The target was a peptidase inhibitor I78 family-domain-containing protein from Tuberaceae.

Target sequence, possibly a single domain of the protein: MSSNEERTFNRLLDEQRAQNNPASVNTASEAEWRTKLSGKKIIDGQAYSADTFSKRDLPEKHRVIPPGVVVTKDYHHDRLNVHVDEQGNTTHVTFG

Starting antibody Fv, numbered sequentially along each chain: VH: QVQLVQSGAEVKKPGASVKVSCKASGYTFTDYYMHWVRQAPGQGLEWMGRIDPSDGDTKYAPRLQDRVTMTRDTSTSTVYMELSSLRSEDTAVYYCARQFLMTLDYWGQGTTVTVSS VL: DVVMTQSPLSLPVTLGQPASISCKSSQSLDDDFGGYPLNWFQQRPGQSPRRLIYWLSYRASGVPDRFSGSGSGTDFTLKISRVEAEDVGVYYCMQLLDDVATFGQGTRLEIK

The two are predicted to dock like this:
């Protein structure tokens, strides 16, 4: 199985697990996004460095939340909440 | 320090074109969108459009999209706004402004464009 | 297209008194695509716009604490607790959803 085929198979398996147990998949996805975004600055442009992440590559359903901003308290299992500091650096992420 | 330095004042006749530059310094030019905003004498602020300096992608105000072109030169960290088929109502101060997430945090000093016959 | 509507458009205020400026958006600004893209700019006579409040309620560097921003949904307010002479100018709200900026008409603050 090629590396590309393995990635495709693993993605399909994760999608099936999401259908059966969405909260568990959200927890796993939260850990993946934490790894991708940890210590990275959220930027508008598509140019990357090791220290930046483009907001255009975030999931379609997301929020970028500055410190102290009050957001809605509703829960959306597929919405990524990206918490940033005043300079745009990611401090933590949640789904909800 | 972040600076946005714009080109000097322009006087133009109706039907001509004008190209205003905005040179950025003090930050990674391609990380941030750049907006253009104008203000006619005694009037409010009017958004003209924005450009992504990383790939040149643009979005223009519908009222101006037939006449405005925004470009950039990454080697000089400069964005440009060109407005064609000038009319007297295009007389305004033209500003560039840098986007950071959901705000415009730095503004250029403004460029006065006067369109007179 | 999001329309931003300010009131009042002209605001004469006595020195030392509070001032309040309203900004209403044609659609909600607190949906699930981020925080509050609501901003306030101050423009003093003859000057470029200056960022006053961003992300709804953050004061920009050097902005006195007599300025505060608040609101939610479609209704937003800039307050000045005690107006000073240097506060004369025009105040604009602005929203920045989907990387498109739209401004209110401006509120001219004057000392009466």
């Amino acid at each position: 199985m090629s590396s590309n085929e393995e990635r495709t198979f693993n993605r399909l398996l994760d999608e099936q697990r999401a259908q059966n147990n969405p909260a568990s998949v959200n927890t796993a996805s939260e850990a993946e996004w934490r790894t991708k975004l940890s210590g990275k600055k959220i930027i508008d442009g598509q140019a990357y460095s090791a220290d930046t992440f483009s907001k255009r590559d975030l999931p379609e359903k997301h929020r970028v939340i500055p410190p102290g901003v009050v957001v809605t308290k509703d829960y959306h299992h597929d919405r990524l909440n990206v918490h940033v500091d005043e300079q745009g650096n990611t401090t933590h992420v949640t789904f909800g | 320090q972040v600076q946005l330095v714009q080109s000097g004042a322009e006087v133009k006749k109706p039907g001509a074109s004008v190209k205003v530059s905005c040179k950025a310094s003090g930050y990674t030019f391609t990380d941030y969108y750049m907006h253009w905003v104008r203000q006619a004498p005694g009037q409010g602020l009017e958004w003209m459009g924005r450009i992504d300096p990383s790939d040149g992608d643009t979005k223009y105000a519908p009222r101006l999209q037939d006449r405005v072109t925004m470009t950039r030169d990454t080697s000089t960290s400069t964005v440009y706004m060109e407005l064609s088929s000038l009319r007297s109502e295009d007389t305004a101060v033209y500003y560039c402004a840098r986007q950071f997430l959901m705000t415009l945090d730095y503004w250029g000093q403004g460029t006065t464009v006067t369109v007179s016959s | 297209d999001v329309v931003m509507t300010q009131s009042p458009l002209s605001l004469p205020v006595t020195l030392g008194q509070p001032a309040s400026i309203s900004c209403k958006s044609s659609q909600s600004l607190d949906d699930d695509f981020g925080g509050y893209p609501l901003n306030w700019f101050q423009q003093r006579p003859g000057q470029s716009p200056r960022r006053l409040i961003y992300w709804l309620s953050y004061r920009a560097s050097g902005v006195p604490d007599r300025f505060s921003g608040s609101g939610s949904g479609t209704d937003f307010t800039l307050k000045i607790s005690r107006v000073e002479a240097e506060d004369v100018g025009v105040y604009y709200c602005m929203q920045l959803l989907d990387d498109v900026a739209t401004f209110g008409q401006g509120t001219r603050l004057e000392i009466k």

All structures and changes in binding described here were computed, not measured.

The first candidate carried heavy-chain Y33Q, replacing a tyrosine that rested against target Asp44. Its predicted association with the target was disfavored relative to the starting design, which remained the parent sequence. Gln33 hydrogen-bonded to the Asp44 backbone, but light-chain Asp99 lost its salt bridge to target Lys55. A flexible polar side chain was probably a poor substitute for the ring's nonpolar surface.

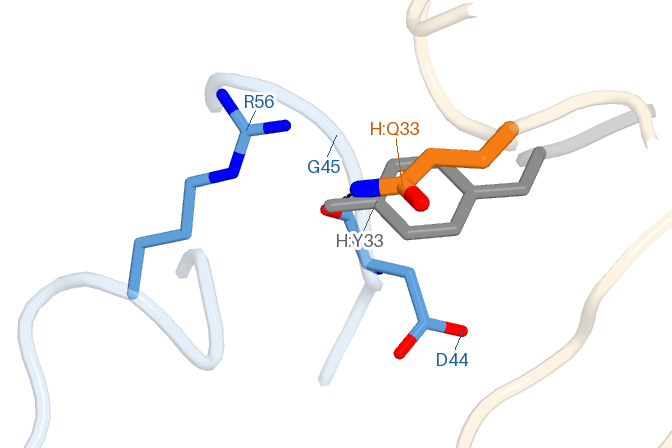
Heavy-chain Y33Q, with the old side chain in gray, the new one in orange, and target Asp44, Gly45 and Arg56 in blue. Throughout, dashed lines are the polar contacts of just the one model drawn; the discussion ignores those that don't recur across predictions.

Light-chain W55Y replaced a tryptophan lying against target Pro66 and Glu86. Predicted affinity turned out far lower. The complex could not be modelled reliably, so no new contacts could explain the result. Aromatic rings stack well on proline, and tyrosine may simply have covered too little of this surface.

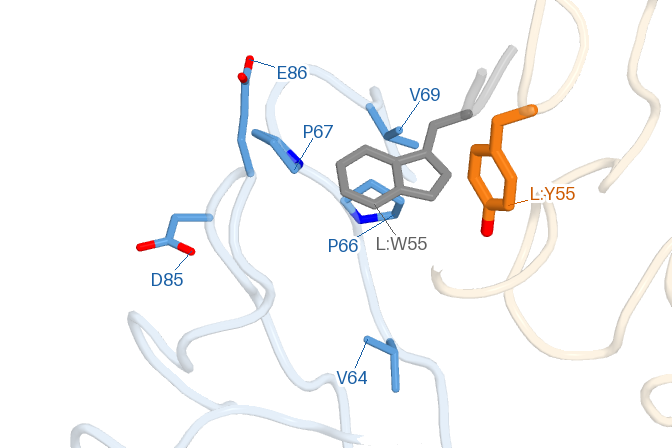
Light-chain W55Y with target Val64, Pro66, Val69 and Glu86.

Heavy-chain D52K reversed the charge of an aspartate that formed a salt bridge with target Arg56. When it was introduced, the predicted complex was much weaker, and its geometry was uncertain. Repulsion between the lysine and Arg56 was a plausible cause.

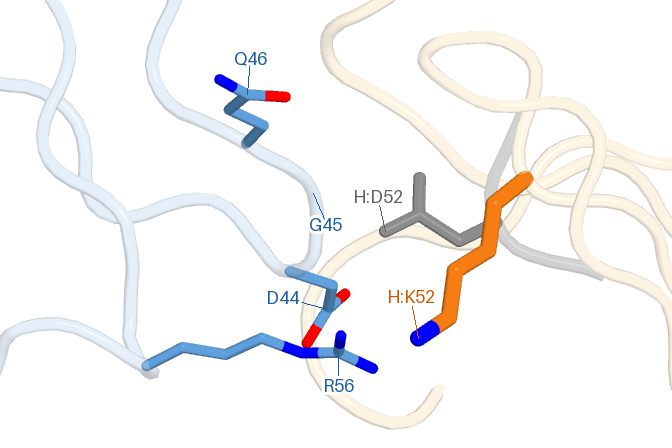
Heavy-chain D52K with target Asp44, Gln46 and Arg56.

Heavy-chain D31S + S54M altered Asp31, which touched target Ile43 and made main-chain hydrogen bonds with Asp44 and Gly45, and Ser54, which bonded to the target Gln46 backbone. The pair was predicted to make the antibody bind worse. Ser31 lay against target Tyr48 instead and Met54 against Gln46, while heavy-chain Asp55 lost its salt bridge to target Arg56. This rearrangement probably cost more than it returned, though neither replacement could be blamed alone.

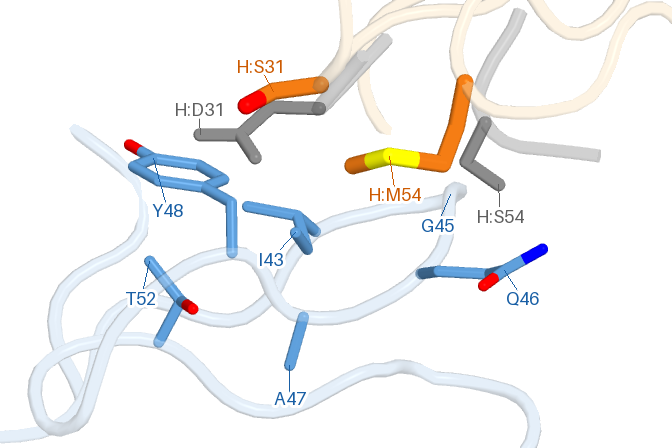
Heavy-chain D31S + S54M with target Ile43, Gln46 and Tyr48.

Heavy-chain D31G removed the side chain that touched target Ile43. With this replacement, predicted binding weakened. Gly31 kept the main-chain bonds to target Asp44 and Gly45 but no longer reached Ile43, and light-chain Asp99 parted from target Lys55. Lost contact and a more flexible loop may have outweighed the hydrogen bonds gained nearby.

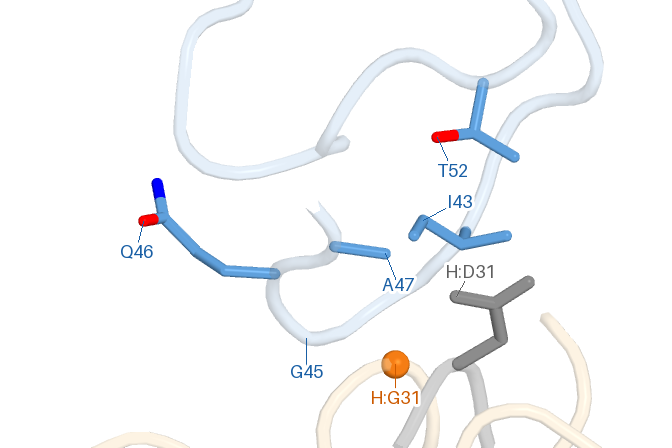
Heavy-chain D31G with target Ile43, Gly45 and Gln46.

Heavy-chain D31E + light-chain Y58K lengthened the acid beside target Ile43 and replaced a tyrosine that contacted target Pro67 and Glu86 and bonded to the Pro67 backbone. This candidate's predicted association was favored over that of the parent sequence, and both replacements were carried forward. Glu31 kept the aspartate's contacts and added a salt bridge to target Lys41, presumably through its longer reach. Lys58 had no persistent partner at this stage, but either replacement could have supplied the gain.

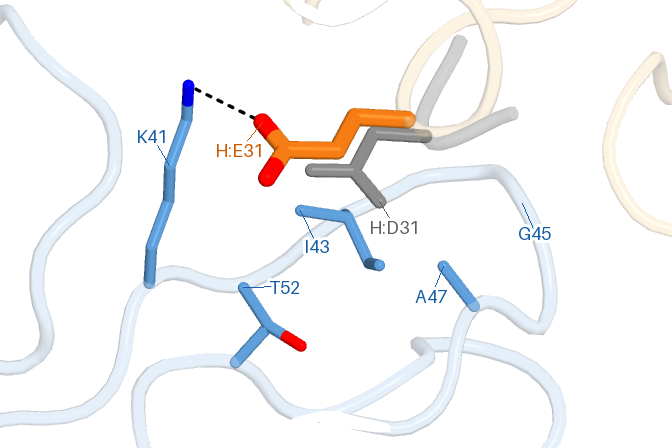
Heavy-chain D31E with target Lys41, Ile43 and Gly45.

Light-chain D31Y replaced an aspartate that had no lasting contact with the target. Computed affinity turned out far lower. Tyr31 only grazed target His62 and Arg63, which did little to explain so large a drop. The aspartate may have shaped its loop or complemented the basic target surface nearby.

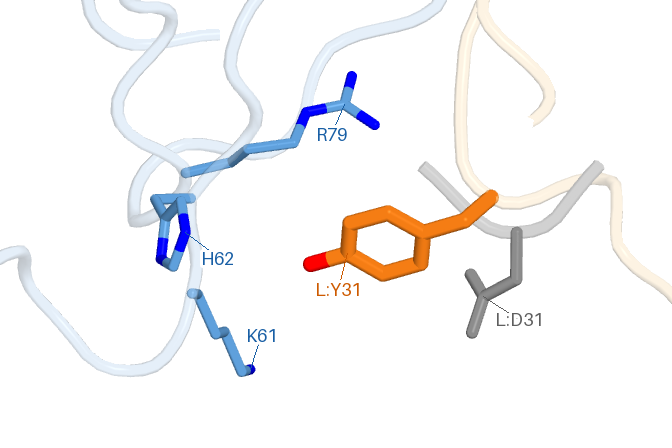
Light-chain D31Y with target Lys61, His62 and Arg79.

Light-chain D31G + D32A removed that same aspartate along with Asp32, which formed a salt bridge with target Arg79 and a backbone hydrogen bond to target Arg63. When the pair was introduced, the modelled complex was weaker. Both new residues merely brushed the target, and the bonds made by Asp32 were gone. Again, the loop appeared to benefit from negative charge opposite this basic patch.

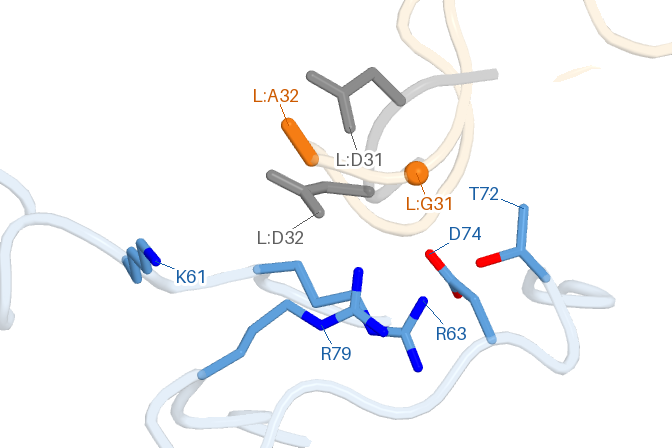
Light-chain D31G + D32A with target Lys61, Arg63 and Arg79.

Heavy-chain E31D + S54G shortened the glutamate that reached target Lys41 and Ile43 and removed the serine side chain that engaged target Gln46 and Ala47. Together they were predicted to make the antibody bind worse. Asp31 still touched Ile43 but lacked the salt bridge, and Gly54 held no stable contact. Either loss could have contributed.

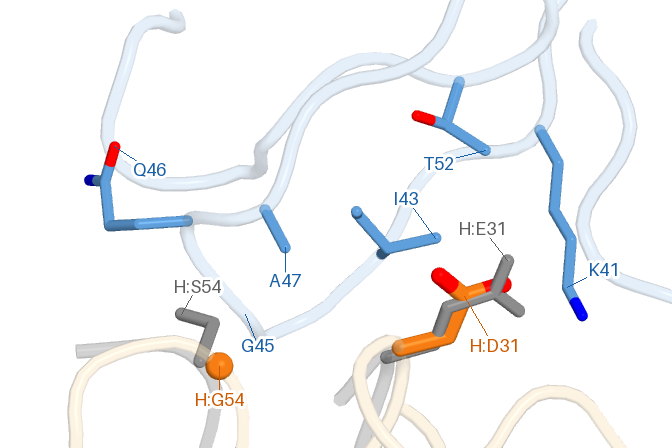
Heavy-chain E31D + S54G with target Lys41, Ile43, Gln46 and Ala47.

Heavy-chain L101V trimmed a leucine in only glancing contact with target Asp44, Val64 and Val84. With this replacement, predicted binding held about steady, and the parent sequence was retained. Val101 settled against Val64 as the antibody shifted on the target, gaining some contacts and losing others. A smaller hydrophobic side chain thus seemed tolerable.

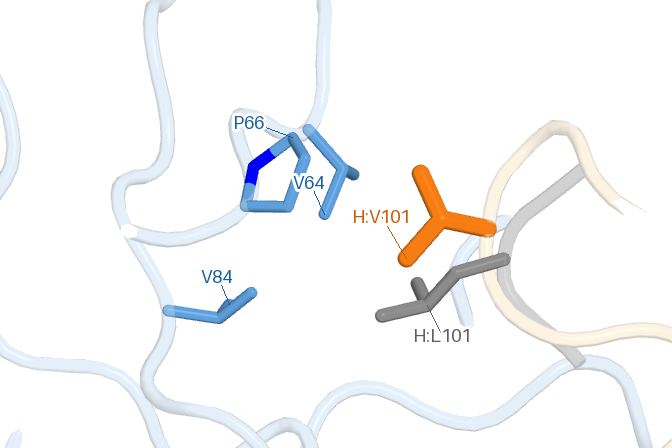
Heavy-chain L101V with target Val64, Pro66 and Val84.

Heavy-chain Y33K + L101M changed that loosely placed leucine and the tyrosine that lay against target Asp44 and bonded to its backbone. The predicted association was strongly disfavored relative to the parent sequence. Lys33 still touched Asp44 and Met101 met target Val64, but the salt bridge from heavy-chain Asp52 to target Arg56 disappeared. A positive charge near Arg56 may have been responsible, although the lysine was not tested alone.

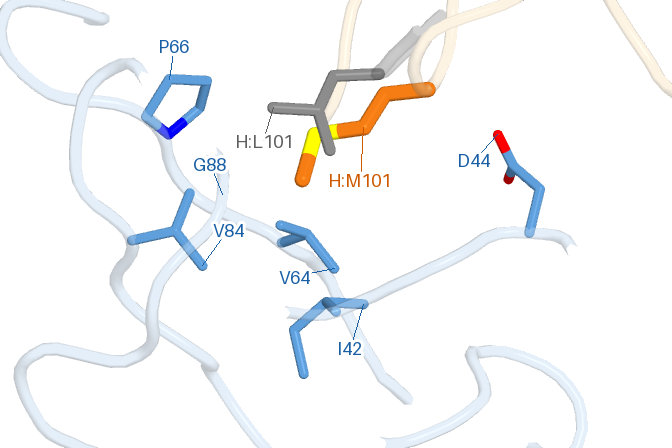
Heavy-chain L101M with target Ile42, Asp44 and Val64.

Heavy-chain T30Q + S54Y replaced a threonine that skimmed target Gly45 and Ala47 and the serine bonded to the target Gln46 backbone. Predicted affinity turned out essentially unchanged, and neither replacement was kept. Gln30 stayed peripheral, while Tyr54 lay against Gln46 and Ala47 without the hydrogen bond. Heavy-chain Glu31 lost contact with target Ile43, and heavy-chain Asp52 its bridge to target Arg56, but new contacts from heavy-chain Phe100 and Leu101 perhaps compensated.

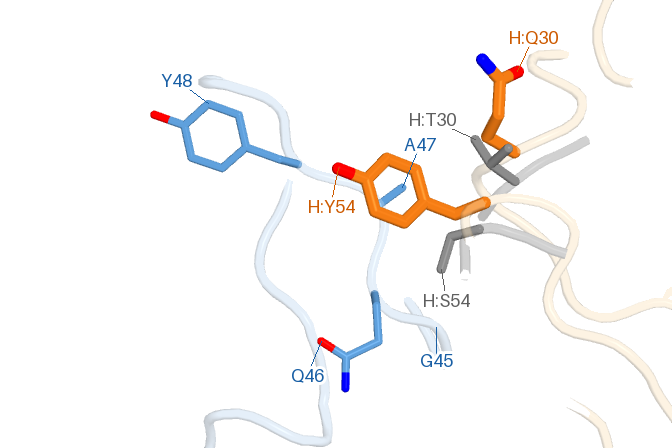
Heavy-chain T30Q + S54Y with target Gly45, Gln46 and Ala47.

Heavy-chain D52H + light-chain D99W removed aspartates paired with target Arg56 and Lys55, respectively; Asp99 also sat near the like charge of target Asp44. When both were introduced, the predicted complex was far weaker. No dependable binding geometry emerged. Losing the acidic partners of this basic helical segment was a likely cause, with each replacement's share unknown.

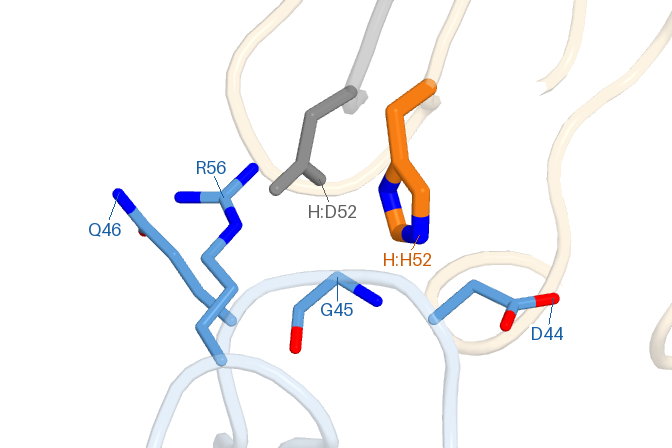
Heavy-chain D52H with target Asp44, Gln46 and Arg56.

Heavy-chain Y33I + light-chain Y36R replaced the tyrosine against target Asp44 and another that by then had no consistent target contact. The pair was predicted to make the antibody bind better, and this candidate became the parent sequence. Ile33 stayed against Asp44, heavy-chain Gln99 gained a hydrogen bond to it, and heavy-chain Leu101 reached target Ile42. Arg36 had no settled partner. The compact isoleucine may have let its neighbors fit more closely, though its effect could not be separated from the arginine's.

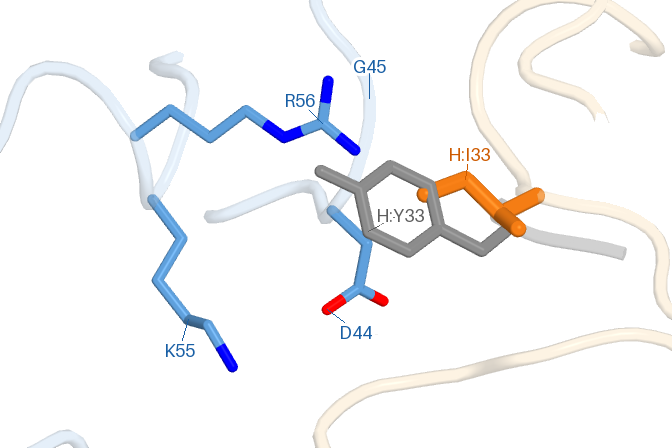
Heavy-chain Y33I with target Asp44, Lys55 and Arg56.

Heavy-chain L101D put an acid in place of the leucine, which now touched target Ile42 and bonded through its backbone to target Asp44. With this replacement, predicted binding weakened sharply. Asp101 formed a salt bridge with target Lys55 but sat close to the negative Asp44, and heavy-chain Met102 lost its hold on target Val64 and Pro66. Repulsion and the cost of burying a charge probably overwhelmed the new bridge.

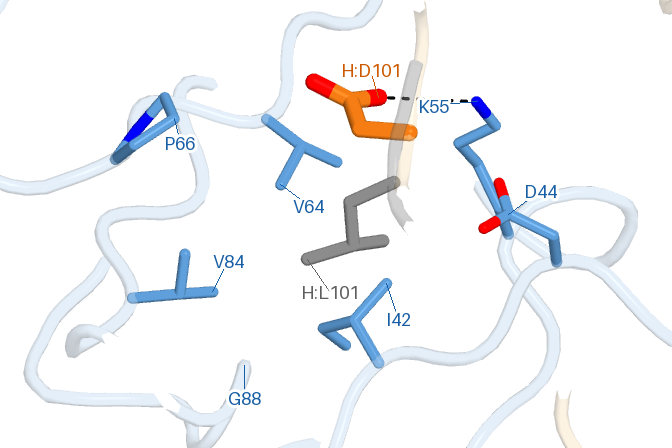
Heavy-chain L101D with target Ile42, Asp44, Lys55 and Val64.

Heavy-chain E31N neutralized the residue that paired with target Lys41 and touched Ile43. The predicted association was on par with that of the parent sequence, so glutamate stayed. Asn31 kept the Ile43 contact without the salt bridge, suggesting that the bridge added little here, as is common for charge pairs exposed to water.

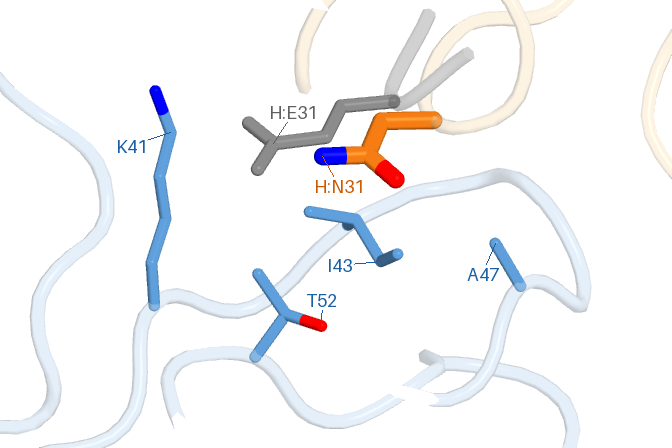
Heavy-chain E31N with target Lys41 and Ile43.

Heavy-chain M102W replaced a methionine resting on target Val64 and Pro66. Predicted affinity turned out higher, and the replacement was kept. Trp102 preserved those contacts, extended to target Val84 and hydrogen-bonded to the Val64 backbone, while light-chain Arg36 gained a bond to the target Val70 backbone. The indole probably suited this patch by combining a broad nonpolar face with a hydrogen-bond donor.

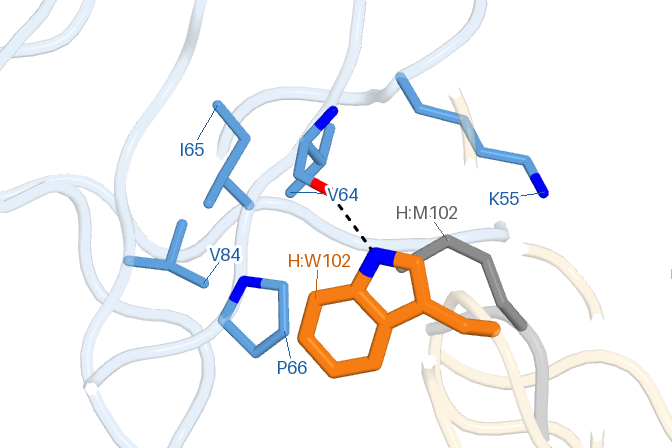
Heavy-chain M102W with target Val64, Pro66 and Val84.

That candidate was the best overall and was predicted to bind far better than the starting design, with a confidently modelled interface. It carried heavy-chain D31E + Y33I + M102W and light-chain Y36R + Y58K.

Final sequence: VH: QVQLVQSGAEVKKPGASVKVSCKASGYTFTEYIMHWVRQAPGQGLEWMGRIDPSDGDTKYAPRLQDRVTMTRDTSTSTVYMELSSLRSEDTAVYYCARQFLWTLDYWGQGTTVTVSS VL: DVVMTQSPLSLPVTLGQPASISCKSSQSLDDDFGGRPLNWFQQRPGQSPRRLIYWLSKRASGVPDRFSGSGSGTDFTLKISRVEAEDVGVYYCMQLLDDVATFGQGTRLEIK

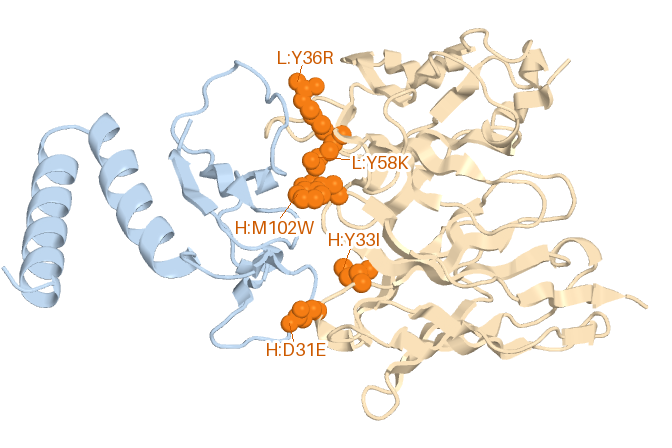
The final complex, with the target in pale blue, the antibody in pale orange and side chains that differ from the start as orange spheres.

Taken together, the predictions favored large aromatic side chains over the target's nonpolar patch around Val64 and Pro66. Heavy-chain Trp102 gave the only gain traceable to a single replacement, and even tyrosine could not stand in for light-chain Trp55. Beside them, heavy-chain position 101 suited leucine or valine, and heavy-chain Phe100 covered target Gln87 and Gly88. Along target Lys41 to Gln46, the favored heavy chain had glutamate or asparagine at 31, nonpolar isoleucine at 33 and a hydrogen-bonding Gln99. Light-chain Arg36 and Lys58 ultimately bonded to the target backbone, with Lys58 also bridging to target Glu86, but like Ile33 they were never tested alone.

The predictions also favored acids facing the target's basic residues: heavy-chain Asp52 and Asp55 at Arg56, light-chain Asp99 at Lys55, and light-chain Asp31 and Asp32 near Arg63 and Arg79. They argued against stripping out these acids, placing positive charge at heavy-chain 52 or probably 33, using glutamine at heavy-chain 33 or glycine at heavy-chain 31, and putting an acid at heavy-chain 101 beside target Asp44.